Antibody Fv design against a Bacteroidota DinB superfamily protein

Target, a DinB superfamily protein from Bacteroidota (possibly one domain of it): MSSTLLEFFERDLLKLREEIGLYAEESAIWEVRGSIANSAGALCLHLTGNLRHFIGAVLGNTGYIRQRDLEFSLRNVPRVELLAGIDEARTDIKNVLQHFSEADFDKTYPLEKHGQVVSNRYMLLHLLTHLNYHLGQVNYHRRLVS

Starting antibody Fv: VH: QVQLQESGPGLVAPSQSLSITCTVSGFSLTDYGVNWVRQPPGKGLEWLGMIQTSGTTNYNSALKSRLSISKDNSKSQVFLKMNSLHTDDTARYYCARVLGIGFDYWGQGTTVTVSS VL: DIVLTQSPASLSASVGETVTITCRASGNAGLLLAWYQQKQGKSPQLLVYYANDLADGVPSRFSGSGSGTQYSLKINSLQPDDFGSYYCQHVVGYNTFGGGTKLEIK

Structure prediction before any mutation:
């Protein structure tokens, strides 16, 4: 389980890193068009903040302090900082999951999810599907604004 | 075998700066964060701050203006610096390793006395 | 910032008794609480993590419980080696310790 999750998180975070790098104009990362609610920049900040909090801080006690409101309100964060945030999330995930035994996945995740008690397995799968969902949004955003 | 060992000055004058080195072995600072905790004589534990695997730091809000934590991964060393010392800073200073479950390995601590 | 209030500050008990130490958090901390034992002149040792899980090598007569804002450490069949100080700790983002509980064996 641990090696499979590491593979998929790494795959999708490297793809997110690639997608952010492929914007021809750095300012296009921050565009909001039509009825979409969030730019690719906001989605990237949201994804890295989310993963660094729920995996890094909660499961790894890394000391990361999430500022969720800033994930959606910041504009024009330099691309180099977005890429660094992706790499920090990758590091946090590797450091935590490399030490997970199969029994650890069946333990209770330390925070309730929307008022519900969930396992680490459930929470980690949720975080992976959440990453993949928004990665798809970033890919389409890049193609539309290019 | 996991080990942490603090090395500090022992005696320091008020208003001066404190520097303590935590030397670790049996694990890499790229894999585990390190925390600093102090204990004044006869009193409880006080968390001072931490340094993440990335090098990012977080500090006790009451002491933040006087604290600096850094590390050298290649030397397996973590550094604590505290400025503008008071006699109330007299304590045993510990470094401790963290991975997800609290502080699983602690150094033996080093006593720092702030006195003229 | 979560503040941890431990009670009692001290207690005395006899060998073989069961004791309970409590920790109250100023806000919802979920299961993100640890317990430590510190014997006289020694470094602290981790007893419990995630409020309820025993650390490796800790005897089963120790148990942690609670979630949210109320937490307890219970020691069944108290042994002479159990005297010392006990601390709770909030362990996410902002690491804080409770004030401690000194356990004296009669």
């Amino acid at each position: 389980m641990s090696s499979t999750l590491l593979e998929f998180f790494e795959r999708d975070l490297l793809k997110l890193r690639e997608e952010i790098g492929l914007y021809a104009e750095e300012s296009a990362i921050w565009e909001v068009r039509g009825s979409i609610a969030n730019s690719a920049g906001a989605l990237c900040l949201h994804l890295t903040g989310n993963l660094r909090h729920f995996i890094g801080a909660v499961l790894g006690n890394t000391g990361y302090i999430r500022q969720r409101d800033l994930e959606f309100s910041l504009r024009n964060v330099p691309r180099v900082e977005l890429l660094a945030g992706i790499d920090e999330a990758r590091t946090d995930i590797k450091n935590v999951l490399q030490h997970f035994s199969e029994a650890d996945f069946d333990k209770t995740y330390p925070l309730e999810k929307h008022g519900q008690v969930v396992s680490n397995r459930y929470m980690l799968l949720h975080l992976l599907t959440h990453l993949n969902y928004h990665l798809g949004q970033v890919n389409y955003h890049r193609r539309l604004v290019s | 075998q996991v080990q942490l060992q603090e090395s500090g000055p022992g005696l320091v004058a008020p208003s001066q700066s404190l520097s303590i080195t935590c030397t670790v072995s049996g694990f890499s600072l790229t894999d585990y964060g390190v925390n600093w905790v102090r204990q004044p004589p006869g009193k409880g534990l006080e968390w001072l701050g931490m340094i993440q695997t990335s090098g990012t730091t977080n500090y006790n809000s009451a002491l933040k203006s006087r604290l600096s934590i850094s590390k050298d991964n290649s030397k397996s060393q973590v550094f604590l610096k505290m400025n503008s010392l008071h006699t109330d800073d007299t304590a045993r200073y510990y470094c401790a390793r963290v991975l997800g479950i609290g502080f699983d390995y602690w150094g033996q601590g080093t006593t720092v006395t702030v006195s003229s | 910032d979560i503040v941890l209030t431990q009670s009692p500050a001290s207690l005395s008990a006899s060998v073989g008794e069961t004791v309970t130490i409590t920790c109250r958090a100023s806000g919802n901390a979920g299961l993100l609480l640890a317990w430590y034992q510190q014997k006289q002149g020694k470094s602290p040792q981790l007893l419990v993590y995630y409020a309820n899980d025993l650390a490796d090598g800790v005897p089963s007569r120790f148990s942690g419980s609670g979630s949210g804002t109320q937490y307890s450490l219970k020691i069944n069949s108290l042994q002479p080696d159990d005297f010392g100080s006990y601390y709770c700790q909030h362990v996410v983002g902002y690491n804080t310790f409770g004030g401690g509980t000194k356990l004296e064996i009669k």

The site spans two helical stretches of the target, around His53 to Gly60 and Glu88 to His99, and two loops, Asn61 to Ile65 and Lys107 to Leu111. Initially, the heavy chain meets target Asn61, Thr62, Asn95 and His99, while the light chain covers the second loop and also reaches Asn61. Numbering is sequential along each chain, without a standard antibody scheme. All structures and outcomes here come from computational prediction, not experiment.

1. In simulations of the complex, the variant with heavy-chain G33N and N58R is predicted to bind more favorably than the running best, here the starting design. In CDR-H2, Asn58 only grazes target Gly63, whereas the longer Arg58 hydrogen-bonds to its backbone and packs against Gly63 and Ile65. In CDR-H1, Asn33 brushes target Gly60 to Thr62, where glycine had no steady contact. The backbone of heavy-chain Ile101 also gains a hydrogen bond to target Asn61. Added reach plausibly helps, and both edits carry forward with shared credit.

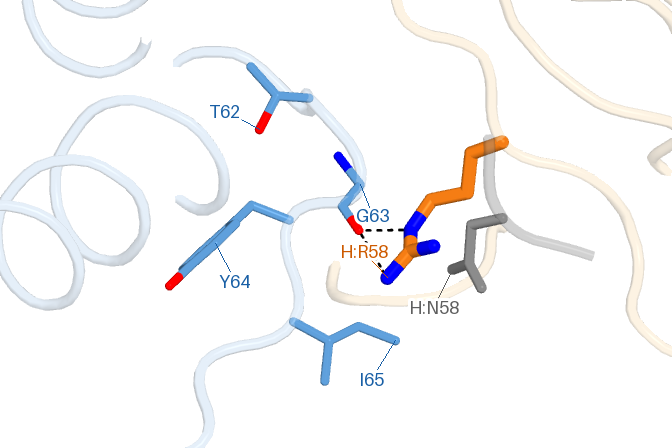
Heavy-chain N58R beside target Thr62 to Ile65, with the old side chain gray, the new one orange and target residues blue. These views use one predicted model apiece and draw its polar contacts as dashes; only those that persist from model to model count as bonds in the text.

2. Light-chain V91T with N95D is predicted to bind more weakly than the running best. Both CDR-L3 positions face target Asn61: Val91 packs against it and Asn95 hydrogen-bonds to it. Their replacements keep only faint contact. Threonine is less hydrophobic than valine, and aspartate lacks asparagine's hydrogen-bond donor, so either could be responsible.

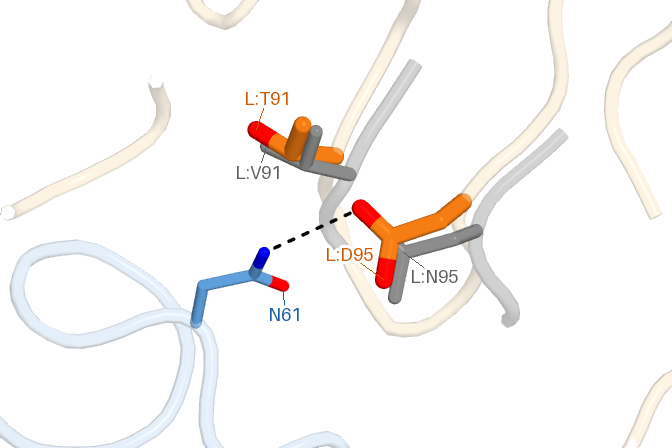
Light-chain V91T and N95D beside target Asn61.

3. By the model's reckoning, heavy-chain L99T with light-chain G93I makes a far weaker binder than the running best. Leu99 in CDR-H3 had rested against target His99, and Gly93 in CDR-L3 had skimmed target Gly63 and Ile65. The variant cannot be placed confidently on the target, so lost packing at 99 and crowding at 93 are only possibilities.

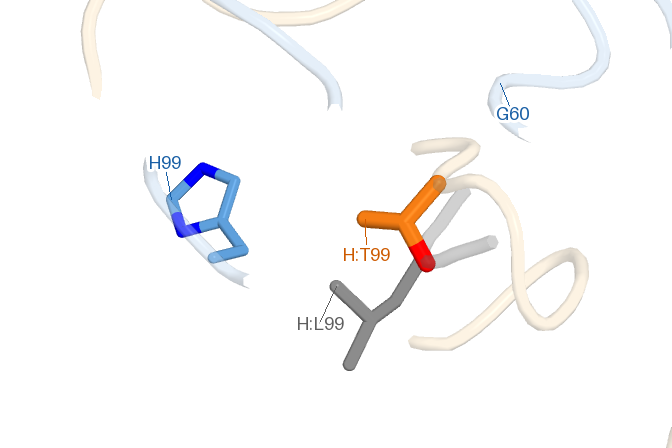
Heavy-chain L99T with target Gly60 and His99.

4. With heavy-chain D31H and L99F, computed binding is less favorable than for the running best. The backbone of Asp31 in CDR-H1 hydrogen-bonds to target His99, while His31 merely brushes target Asn95, Gln98 and His99. Phe99 packs against His99 as leucine did, so the ring brings no new partner to offset the missing bond.

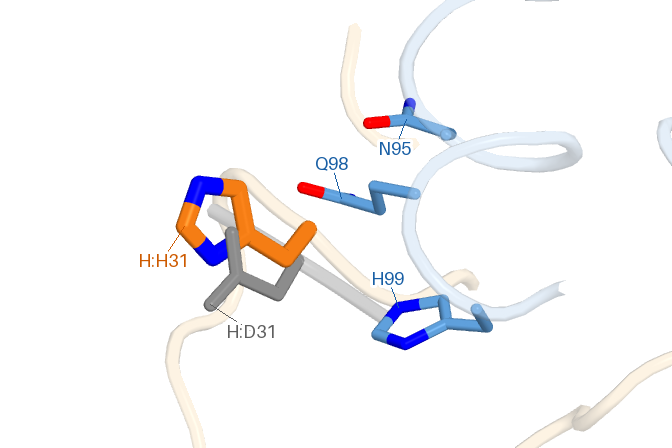
Heavy-chain D31H near target Asn95, Gln98 and His99.

5. Light-chain L31K with N95L is predicted to bind far more weakly than the running best. Leu31 in CDR-L1 had packed against target Thr108 and Pro110, with a backbone-to-backbone hydrogen bond to the proline. No reliable bound structure emerges. Lysine may suit that patch poorly, and Leu95 cannot supply a side-chain hydrogen bond to target Asn61.

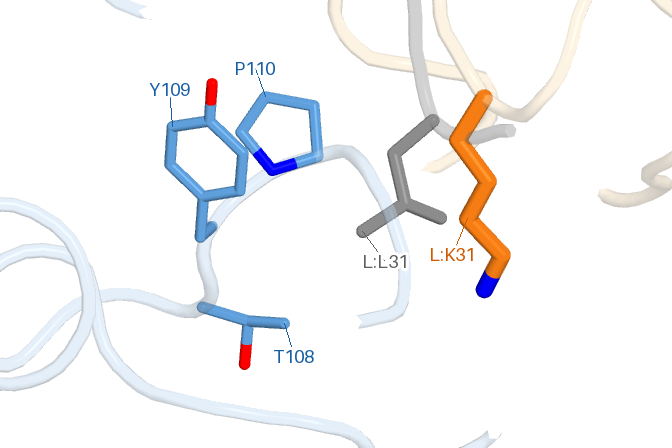
Light-chain L31K with target Thr108, Tyr109 and Pro110.

6. The model rates heavy-chain D31E with light-chain Y50R about as good a binder as the running best. Glu31 loses the backbone bond to target His99. In CDR-L2, Arg50 trades tyrosine's packing on target Pro110 for a hydrogen bond to the Thr108 backbone. Gains and losses may cancel, and neither edit is kept.

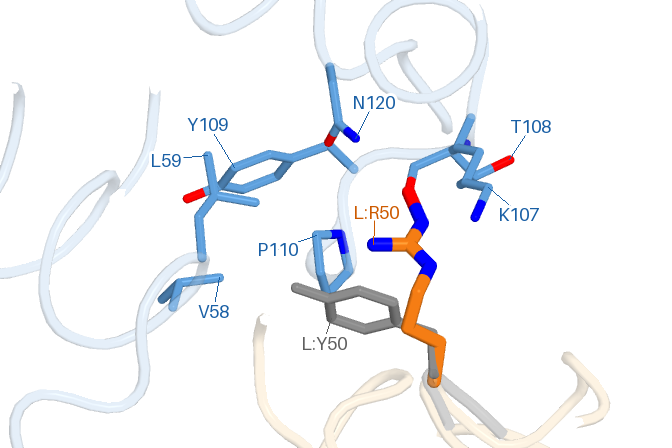
Light-chain Y50R among target Val58, Leu59, Lys107 to Pro110 and Asn120.

7. In simulations, the light-chain V92F variant is predicted to bind more favorably than the running best. Val92 in CDR-L3 hardly reaches target His53 and Ala57, but phenylalanine lies against both and adds Val58. The ring apparently covers a largely nonpolar helix surface that valine is too short to use. This single edit carries forward, even though the backbone hydrogen bonds from heavy-chain Asp31 and Ile101 disappear.

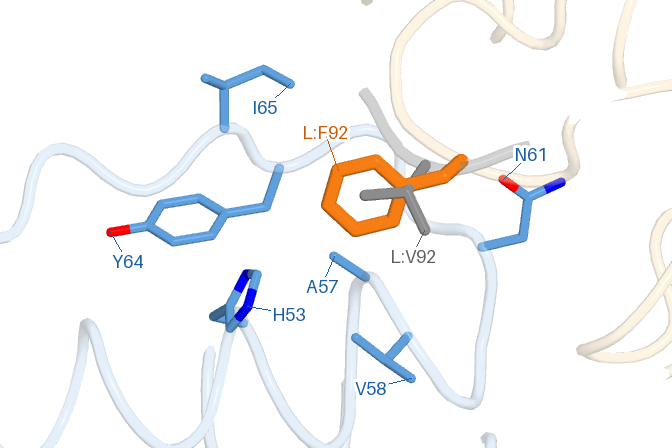
Light-chain V92F with target His53, Ala57, Val58, Asn61, Tyr64 and Ile65.

8. Light-chain G93D is predicted to bind far more weakly than the running best. Gly93 lightly touches target Asn61, Gly63 and Ile65, while aspartate grazes only Ile65. Because the edit stands alone, the loss belongs to this position. With the isoleucine variant of round 3, it suggests that CDR-L3 needs glycine's small size or backbone flexibility here.

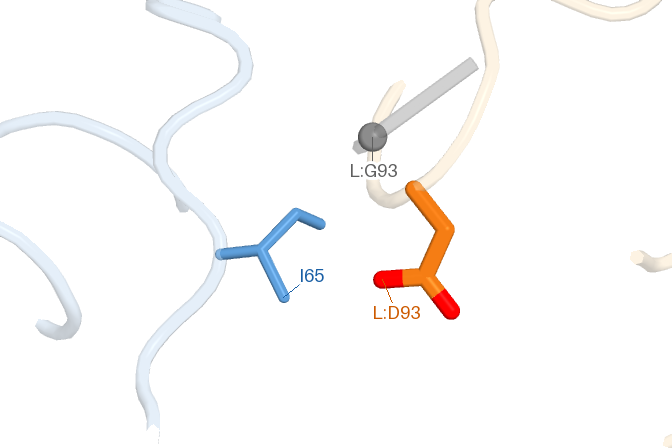
Light-chain G93D beside target Ile65.

9. By the model's reckoning, heavy-chain F103N with light-chain A29V is a far weaker binder than the running best. Phe103 in CDR-H3 just reaches target Asn61, and Asn103 has no steady contact. Neither residue at 29 in CDR-L1 engages the target, and heavy-chain Met50 actually gains packing on Asn61. The contacts do not explain the drop, though altered loop support might.

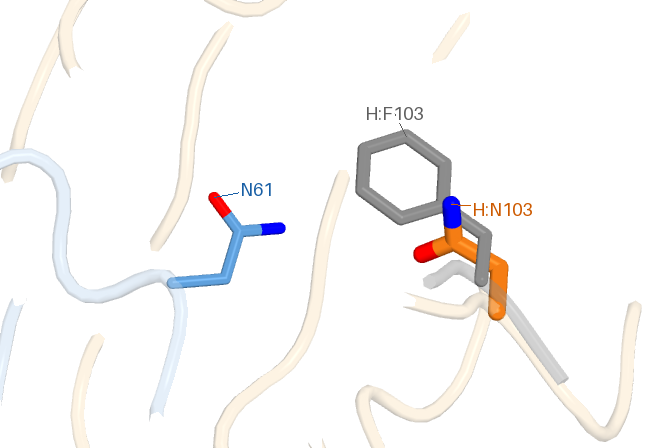
Heavy-chain F103N with target Asn61.

10. With heavy-chain T57A and F103I, modelled binding is more favorable than for the running best. Neither new side chain contacts the target steadily, nor did Thr57 in CDR-H2. Elsewhere in the heavy chain, Met50 gains packing on target Gly63 and Leu99 loses its packing on target His99. The benefit may be indirect. Compared with round 9, it hints that position 103 prefers a hydrophobic residue, although the accompanying edits differ. Both edits carry forward.

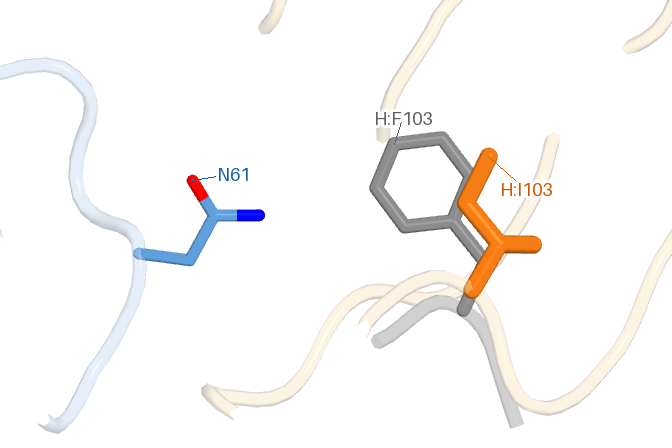
Heavy-chain F103I with target Asn61.

11. Heavy-chain Q52G with light-chain D53S is predicted to bind more weakly than the running best. Gln52 in CDR-H2 packs against target Thr62 and hydrogen-bonds to its backbone, and glycine does neither. In CDR-L2, serine grazes target Lys107 as aspartate did, but without the complementary charge. The vacancy beside Thr62 seems the likelier cost, despite added packing of heavy-chain Arg58 on target Ile65.

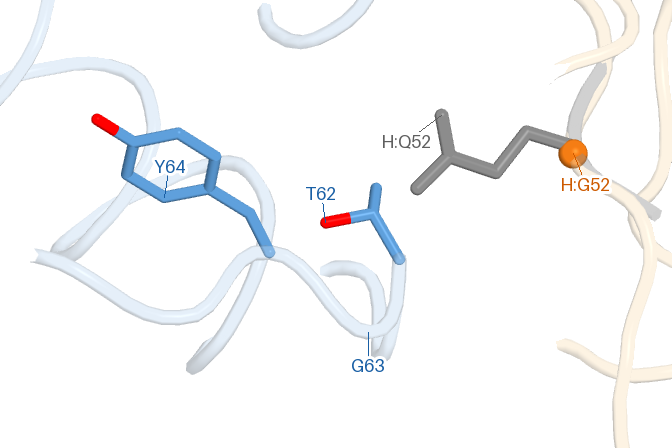
Heavy-chain Q52G beside target Thr62, Gly63 and Tyr64.

12. The model makes heavy-chain M50H with light-chain N95G a far weaker binder than the running best. Met50 in CDR-H2 had packed against target Thr62 and Gly63, and light-chain Asn95 had bonded to target Asn61. The predicted placement is too uncertain to show new contacts. A rigid, polar ring may fit poorly at 50, while Gly95 has no side chain to make that bond.

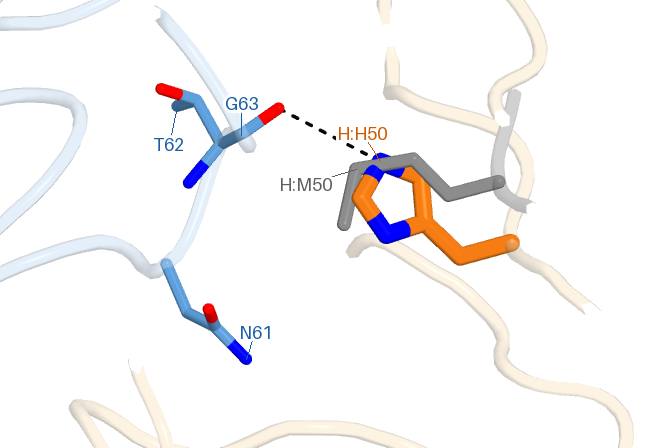
Heavy-chain M50H with target Asn61, Thr62 and Gly63.

13. From simulations of the complex, heavy-chain T53A with R58Q is expected to bind less favorably than the running best. Alanine removes the CDR-H2 hydroxyl that hydrogen-bonds to target Asn95. Gln58 bonds to the target Gly63 backbone but gives up arginine's packing there. The new bond apparently cannot cover these losses.

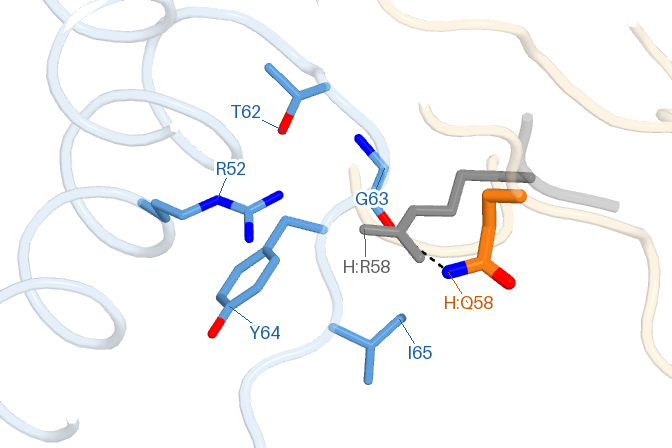
Heavy-chain R58Q with target Arg52 and Thr62 to Ile65.

14. Heavy-chain M50L with Q52T is predicted to bind more strongly than the running best. Both new residues pack against target Thr62, although position 50 gives up Gly63 and position 52 loses its hydrogen bond. Their heavy-chain neighbors gain: Thr53 packs on target Asn95, Ser54 bonds to target Glu88, and Arg58 bonds to the Thr62 backbone. The compact pair may let CDR-H2 settle closer. Both edits are kept.

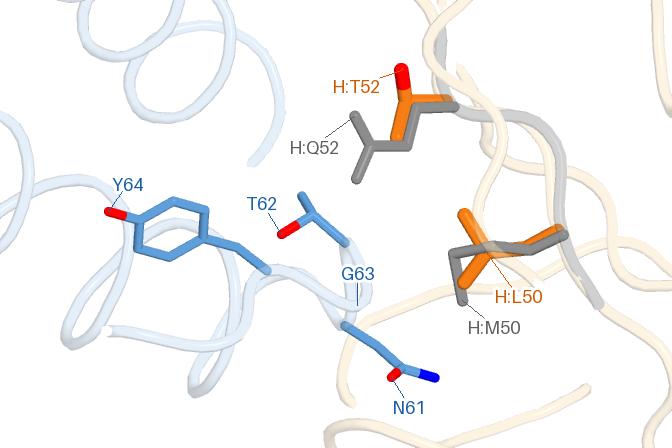
Heavy-chain M50L and Q52T beside target Asn61 to Tyr64.

The best design overall, from round 14, combines heavy-chain G33N, M50L, Q52T, T57A, N58R and F103I with light-chain V92F. It has a confidently modelled interface and is predicted to bind far better than the start.

Final sequence: VH: QVQLQESGPGLVAPSQSLSITCTVSGFSLTDYNVNWVRQPPGKGLEWLGLITTSGTARYNSALKSRLSISKDNSKSQVFLKMNSLHTDDTARYYCARVLGIGIDYWGQGTTVTVSS VL: DIVLTQSPASLSASVGETVTITCRASGNAGLLLAWYQQKQGKSPQLLVYYANDLADGVPSRFSGSGSGTQYSLKINSLQPDDFGSYYCQHVFGYNTFGGGTKLEIK

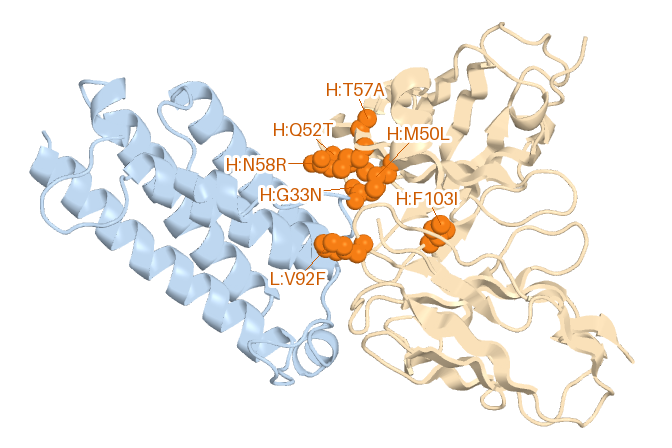
The whole final complex, with the target pale blue, the binder pale orange and side chains that differ from the start as orange spheres.

The predictions favor a binder that grips the target's Asn61 to Ile65 loop with both chains. On the heavy chain, that means Leu50 and Thr52 packed against target Thr62, and a long Arg58 reaching the loop backbone, tolerated despite nearby target Arg52. Heavy-chain Asn33, Thr53 and Ser54 offer small polar groups to target Gly60, Asn95 and Glu88, respectively, while Tyr32 and Leu99 cover target His99.

On the light chain, the predictions favor Val91 and Asn95 at target Asn61, an aromatic ring at 92 against the helix bearing His53, Ala57 and Val58, and leucines at 31 and 32 against Pro110. The clearest change to avoid is aspartate in place of light-chain Gly93. Paired edits also argue, less directly, against replacing light-chain Asn95 or Leu31, removing the side chain at heavy-chain 52, or putting polar residues at heavy-chain 50, 99 or 103.